The target was a DUF4359 domain-containing protein from Bacteroidota.

Target sequence: MKNFFTLILLIGMGLPVWAQNQSSISYKANDSVMVTAILRHLQENPVDSIQARVMKQQFYQKLNKSHARILSWNVVMGIGQIITLRFKPEYTREVNQVFESGAWGGFKTEFYPSYDFLPIYPVMLEKEKKLNK

Starting minibinder: MSEYQKAVKNLKKQLKSIQKSLNKMLKKIKKGKKPDPDLVDKYWMLLALFFMAREQLSYLDDGDEVKGLSSKVLKKLEKEVKEVEKQINK

Nothing was measured in a lab: every structure and outcome here is a computed prediction.

## Step 1: Positions 14, 38 and 59

The binder's Gln14 went to Leu, Asp38 to Leu and Tyr59 to Phe. The first two had grazed the target's Asn30 and Arg93, while Tyr59 lay against its Phe117, Ile120 and Met124, with a backbone hydrogen bond to Lys127.

Together, the mutations appeared to strongly disfavor predicted binding. No reliable pose emerged to explain why, and the start remained the working design.

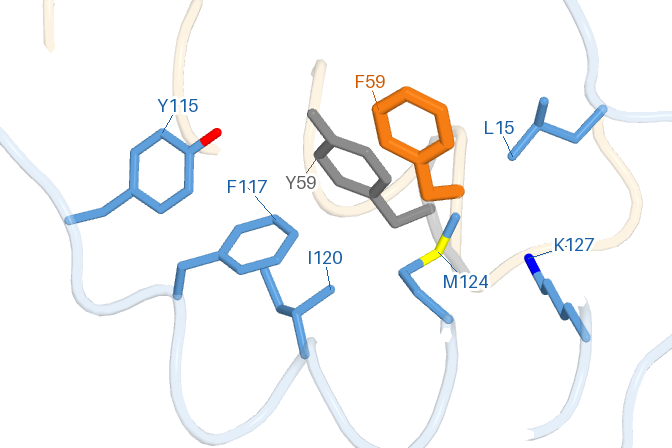
Tyr59 to Phe, overlaid on the earlier pose near Phe117, Ile120 and Met124, with the old side chain gray, the new orange and the target blue. These views use one predicted model apiece and draw its polar contacts as dashes; the text follows the consensus of the predictions, so the two can differ.

## Step 2: Positions 49 and 61

Leu49, touching the target's Val33, went to Phe. Asp61, salt-bridged to its Lys127, went to Leu.

Afterward, predicted affinity was about the same, so neither was kept. In a shifted pose, Phe49 also reached the target's Met34 and Pro113, perhaps offsetting the lost bridge.

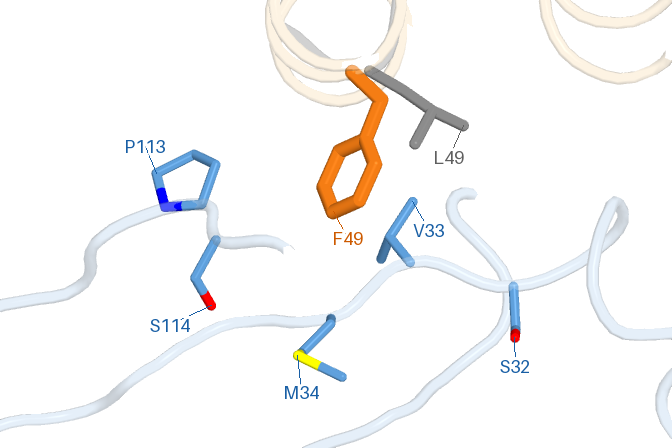
Leu49 to Phe, with the target's Val33, Met34 and Pro113.

## Step 3: Positions 4 and 49

Tyr4, which had no lasting contact, went to Gln, and Leu49, beside the target's Val33, to Met.

The variant was predicted to come out far ahead and became the working design. The binder repositioned: Met49 touched the target's Val33 and Pro89, Gln4 brushed its Val123, and the binder's Asp62 paired with its Lys127. Flexible methionine may have suited this nonpolar patch, though either mutation could have been responsible.

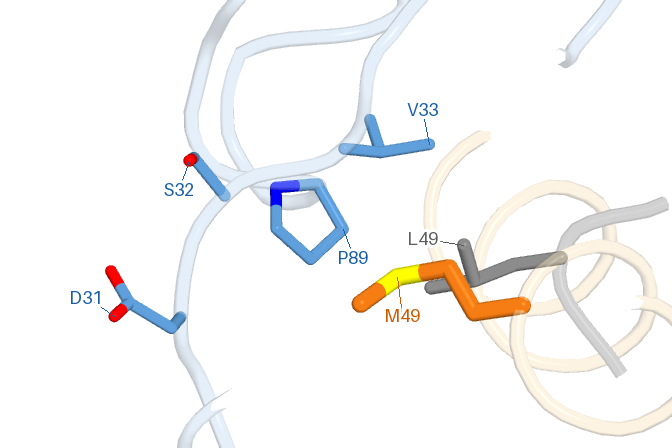
Leu49 to Met, with the target's Val33 and Pro89.

## Step 4: Positions 11, 60 and 62

Leu11 and Leu60 each went to Ala, and Asp62 to Ser. They had respectively grazed the target's Tyr27, rested on its Val123 and bridged to its Lys127.

The computed verdict was greatly reduced binding, and all were discarded. No trustworthy pose formed, possibly because nonpolar bulk and a charge pair vanished together.

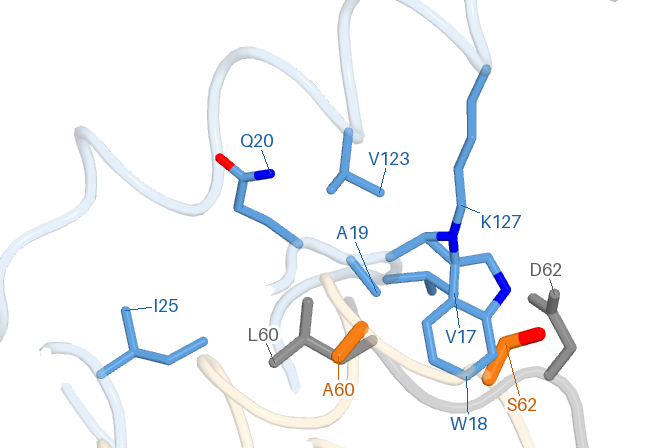
Leu60 to Ala and Asp62 to Ser, overlaid on the earlier pose near the target's Val123 and Lys127.

## Step 5: Positions 7 and 14

Ala7, against the target's Ile25, went to Val, and Gln14, against its Tyr27, to Arg.

On its own, this pair appeared roughly neutral for predicted binding and was set aside. Arg14 hydrogen-bonded to the target's backbone at Ala29 and Ser32 but approached its positive Arg86. The pose moved and Val7 found no partner, so gains and losses may have canceled.

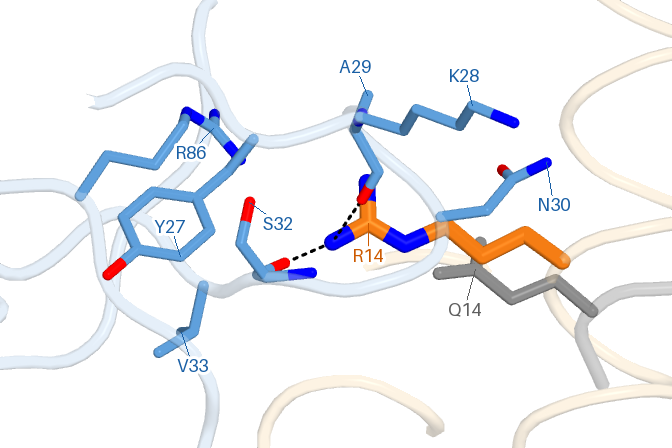
Gln14 to Arg, with the target's Ala29, Ser32 and Arg86.

## Step 6: Positions 33, 42 and 80

Lys33 went to Phe, Lys42 to His and Glu80 to Ile. Only Lys42 had steadily touched the target, at Pro89 and Glu90.

With these mutations, predicted affinity was higher, and all joined the working design. His42 kept the same partners, while Phe33 and Ile80 had none. The mutated residues' contacts did not explain the gain, though a shift let the binder's Gln14 and Ser17 engage the target's Asn30.

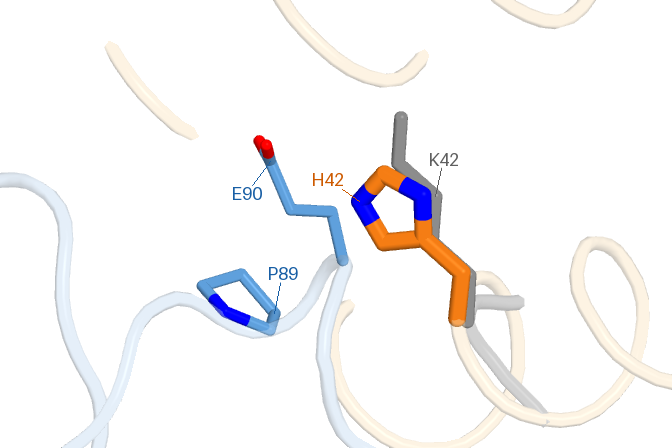
Lys42 to His, with the target's Pro89 and Glu90.

## Step 7: Positions 41, 52 and 59

Asp41 went to Thr, Met52 to Lys and Tyr59 to Trp. Asp41 had bridged to the target's Arg93, Met52 had covered its Pro113, Ser114 and Tyr115, and Tyr59 its Phe117, Ile120 and Met124.

The variant was expected to fall behind the working design and was dropped. Trp59 added a hydrogen bond to the target's Tyr115, but Thr41 lost the bridge and Lys52 lost Ser114, which may have mattered more.

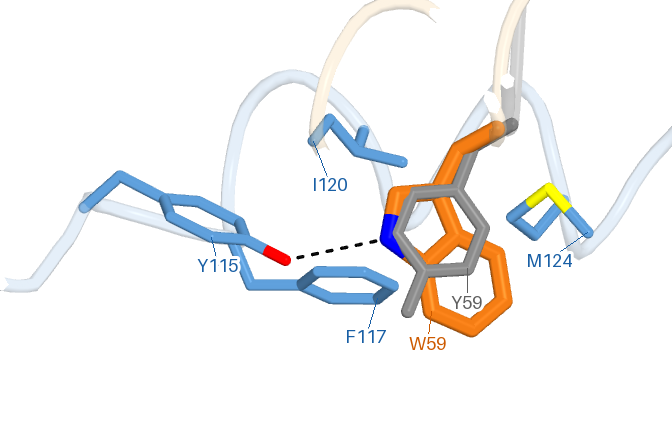
Tyr59 to Trp, with the target's Tyr115, Phe117, Ile120 and Met124.

## Step 8: Positions 17 and 46

Ser17 went to Thr and Leu46 to Met. Ser17 had hydrogen-bonded to the target's Asn30 backbone and touched its Asp31; Leu46 had met its Pro89.

The modelled verdict was reduced binding, so neither stayed. Met46 still met Pro89, but the pose shifted and Thr17 lost contact, suggesting that the missing hydrogen bond contributed.

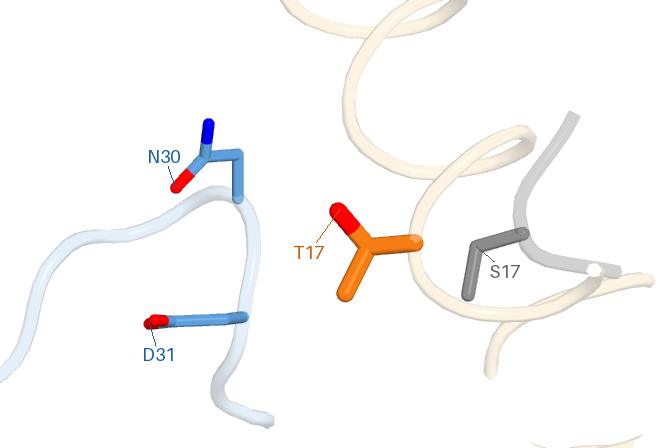
Ser17 to Thr, with the target's Asn30 and Asp31.

## Step 9: Positions 7, 14 and 46

Ala7, now without a partner, went to Val. Gln14, hydrogen-bonded to the target's Ala29 backbone, went to Arg, and Leu46, on its Pro89, to Val.

As a group, these appeared to favor predicted binding and entered the working design. Val7 reached the target's Pro119, Arg14 bonded to its Ala29 and Ser32 backbone despite nearby Arg86, and Val46 kept Pro89. The first two had been neutral in step 5, so Val46 or the intervening mutations probably made the difference.

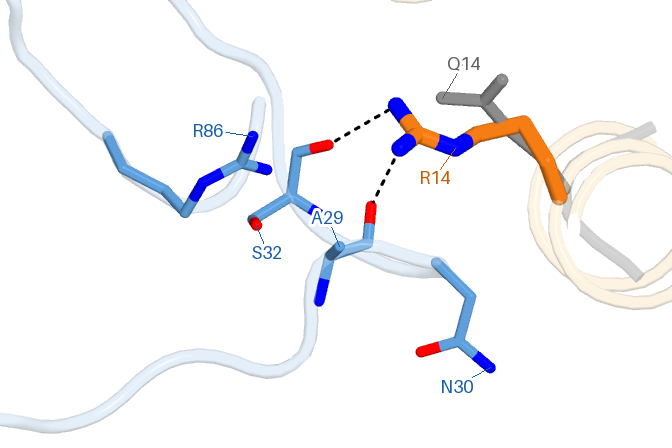
Gln14 to Arg, with the target's Ala29, Asn30, Ser32 and Arg86.

## Step 10: Positions 3, 45 and 61

Glu3 went to Val, Met45 to Gln and Asp61 to Trp. Glu3 had touched the target's Pro122, Asp61 had bridged to its Lys127, and Met45 had nestled among its Val33, Val35, Pro89, Thr92 and Pro113.

Afterward, predicted affinity was much lower, and none was retained. Gln45 lost Val35 and Pro113, while Val3 and Trp61 only skimmed the target. A polar amide probably suited that greasy pocket poorly.

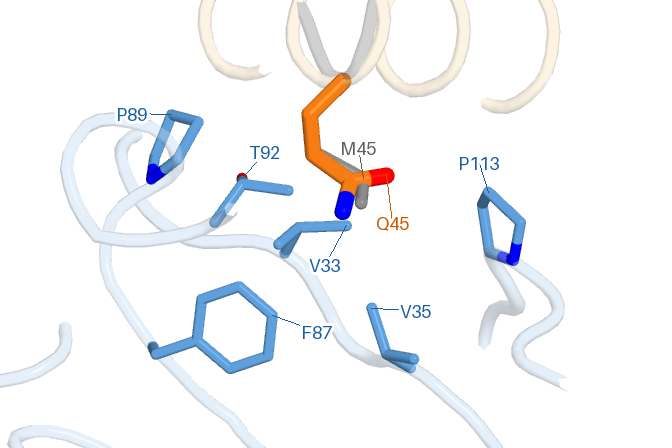
Met45 to Gln, with the target's Val33, Val35, Pro89, Thr92 and Pro113.

## Step 11: Positions 46, 55 and 60

Val46 went to Ile, Glu55 to Ala and Leu60 to Lys. Val46 had touched the target's Pro89, Glu55 had hydrogen-bonded to its Tyr115, and Leu60 had brushed its Val123 and Lys127.

The variant was predicted to trail far behind and was discarded. It had no dependable pose; removing a hydrogen bond and putting lysine near lysine were plausible causes.

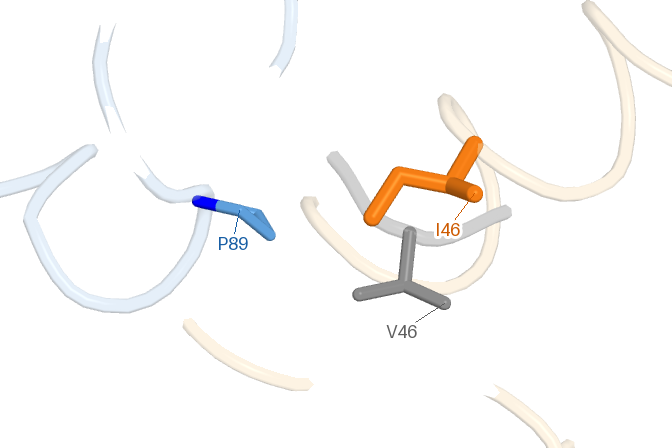
Val46 to Ile, overlaid on the earlier pose beside the target's Pro89.

## Step 12: Positions 4 and 41

Gln4, against the target's Val123, went to Met. Asp41, touching its Thr92 and bridged to its Arg93, went to Ala.

The computed verdict was weaker binding, so the working design stood. Met4 only grazed Val123, and Ala41 kept both neighbors without the bridge. The binder's Asp38 paired with Arg93 instead, apparently without making up the losses.

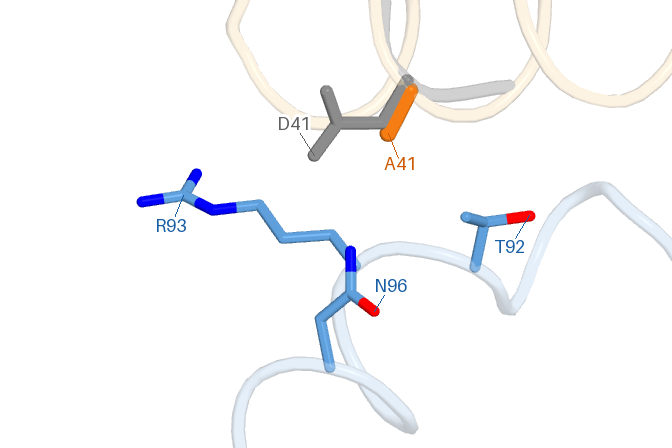
Asp41 to Ala, with the target's Thr92 and Arg93.

## Step 13: Positions 17, 37 and 45

Ser17 went to Arg, Pro37 to Glu and Met45 to Ile. Ser17 had bonded to the target's Asn30 backbone, Pro37 had touched its Arg93, and Met45 had filled the pocket around its Val35.

Together, these appeared to disfavor predicted binding and were dropped. Arg17 and Glu37 formed salt bridges to the target's Asp31 and Arg93, but the Asn30 bond disappeared and shorter Ile45 missed Val35. Fit may have outweighed added charge pairs.

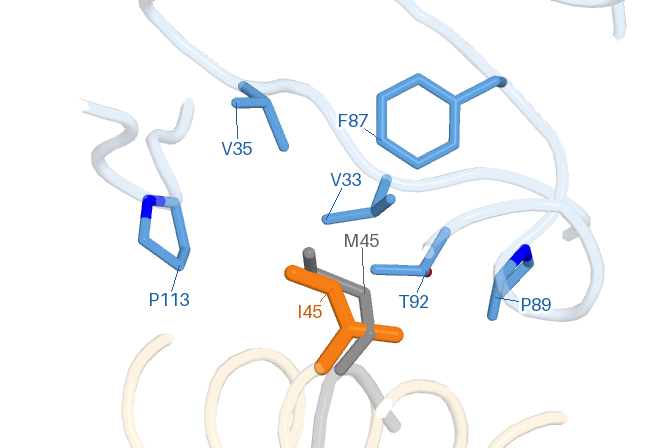
Met45 to Ile, with the target's Val33, Val35, Pro89, Thr92 and Pro113.

## Step 14: Positions 41, 46 and 52

Asp41 went to Ser, Val46 to Leu and Met52 to Arg. They had respectively bridged to the target's Arg93, touched its Pro89 and covered its Pro113 through Tyr115.

After these mutations, predicted affinity was lower, and none was kept. Leu46 still met Pro89, but Ser41 lost the bridge and Arg52 held only Tyr115. As in step 7, positive charge may have suited this uncharged surface poorly.

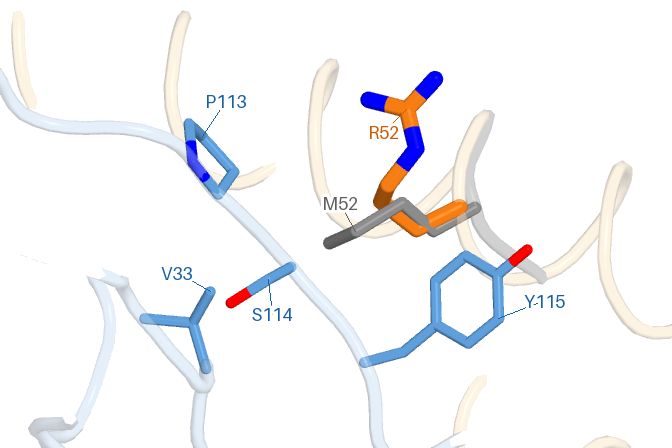
Met52 to Arg, with the target's Pro113, Ser114 and Tyr115.

## Step 15: Positions 17, 60 and 61

Ser17 went to Glu, Leu60 to Thr and Asp61 to Ser. Ser17 had engaged the target's Asn30 and Asp31, Leu60 had skimmed its Val123 and Lys127, and Asp61 had bridged to Lys127.

The variant was expected to land far behind and was set aside. The binder moved, and none of the new residues held contact. Glu17 may have been repelled by the target's Asp31.

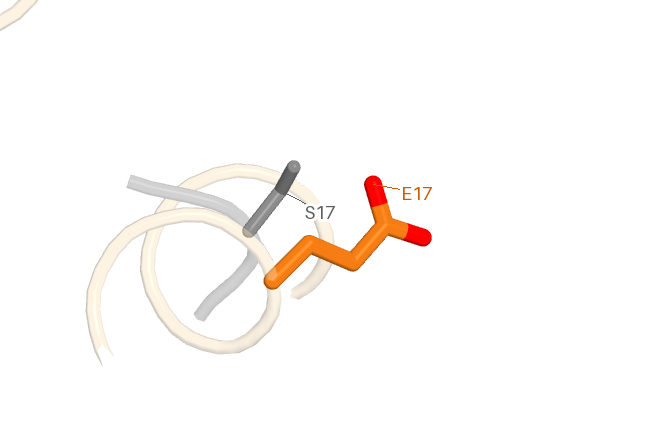
Ser17 to Glu, with the old binder laid onto the new pose and no target residue near enough to draw.

## Step 16: Positions 3, 41 and 45

Glu3, on the target's Pro122, went to Arg. Asp41, paired with its Arg93, went to Lys, and Met45, in its Val35 pocket, to Phe.

The modelled verdict was sharply reduced binding, and all were discarded. Arg3 kept Pro122, and Phe45 traded the target's Pro89 for Phe87. Lys41 left Arg93 altogether, consistent with repulsion between positive charges.

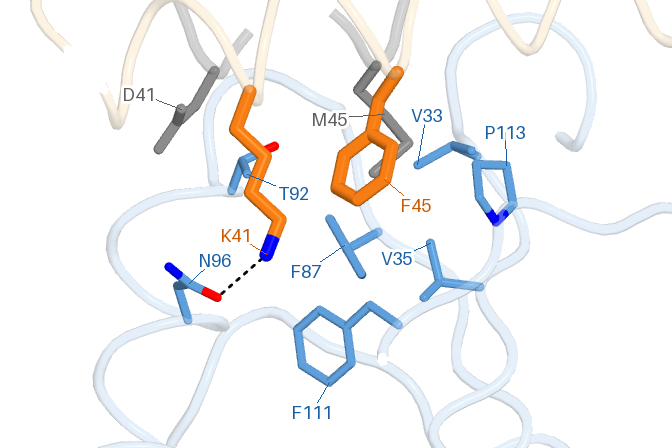
Met45 to Phe and Asp41 to Lys, with the target's Val35, Phe87, Thr92 and Asn96.

## Step 17: Positions 46, 59 and 61

Val46 went to Ala, Tyr59 to Val and Asp61 to Pro. Val46 had touched the target's Pro89, Tyr59 had hydrogen-bonded to its Tyr115 and covered its Phe117, Ile120 and Met124, and Asp61 had bridged to its Lys127.

Combined, these appeared to heavily disfavor predicted binding and were dropped. No credible pose formed, perhaps because valine could not replace the broad ring and proline constrained the binder's loop.

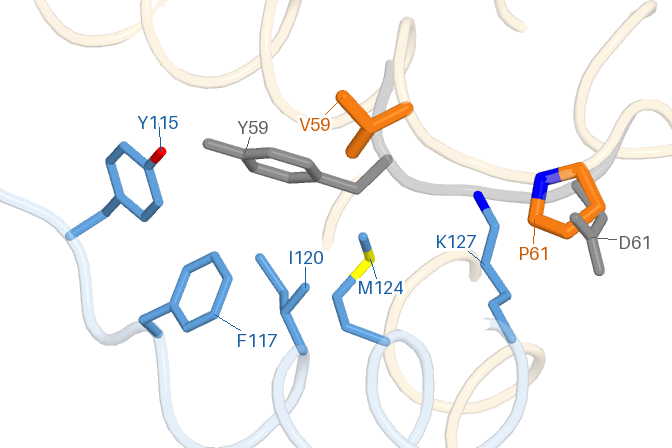
Tyr59 to Val and Asp61 to Pro, overlaid on the earlier pose near the target's Tyr115, Phe117, Ile120, Met124 and Lys127.

## Step 18: Positions 14 and 49

Arg14, bonded to the target's Ala29 and Ser32 backbone, went to Met. Met49, on its Val33 and Pro89, went to Phe.

Afterward, predicted affinity was far lower, and neither stayed. Met14 made just a backbone hydrogen bond with the target's Asn30, while Phe49 left Pro89 for Val35, Phe87 and Pro113. Phe49 had appeared tolerable in step 2, so the cost may have come from losing Arg14 or from the changed surroundings.

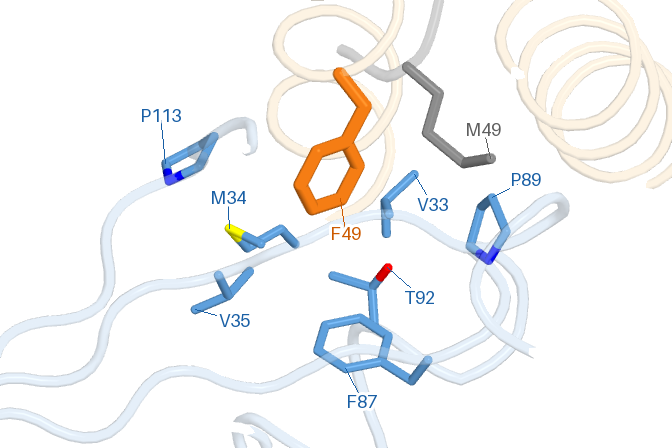
Met49 to Phe, with the target's Val33, Val35, Phe87, Pro89 and Pro113.

## The resulting design

The best design came from step 9, with predicted binding far better than the start and a confidently modelled interface. It carried Tyr4 to Gln, Ala7 to Val, Gln14 to Arg, Lys33 to Phe, Lys42 to His, Leu46 to Val, Leu49 to Met and Glu80 to Ile.

Final sequence: MSEQQKVVKNLKKRLKSIQKSLNKMLKKIKKGFKPDPDLVDHYWMVLAMFFMAREQLSYLDDGDEVKGLSSKVLKKLEKIVKEVEKQINK

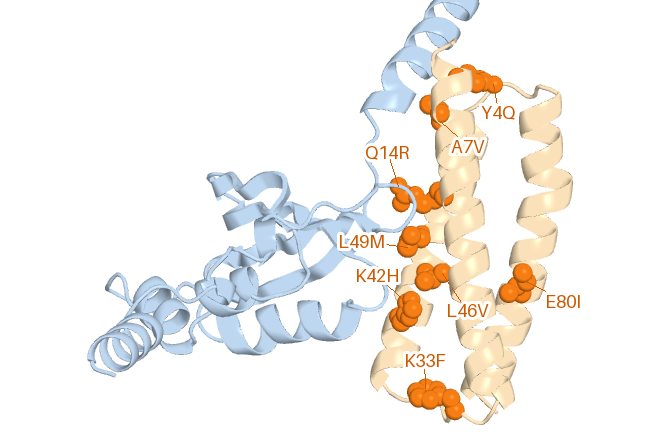
The final complex, with the target pale blue, the binder pale orange and the mutated side chains as orange spheres.

## What this target wants

No mutation was tried alone, so these preferences are inferences. The predictions favored a nonpolar center on the binder's second helix: flexible Met45 and Met49 around the target's Val33 and Pro89, compact Val46 alongside, Met52 over its Pro113, and aromatic Tyr59 against its Phe117, Ile120 and Met124.

Around that center, they favored acidic binder residues: Asp41 facing the target's Arg93, Glu55 at its Tyr115 and, less decisively, Asp61 at its Lys127. On the first helix, long Arg14 and small Ser17 supplied hydrogen bonds to the target's backbone between Ala29 and Ser32.

The predictions argued against removing the negative charge at binder position 41, adding positive charge at 52, enlarging Ser17, or replacing Met45, Tyr59 or Leu60. New salt bridges did not rescue variants that gave up those fits.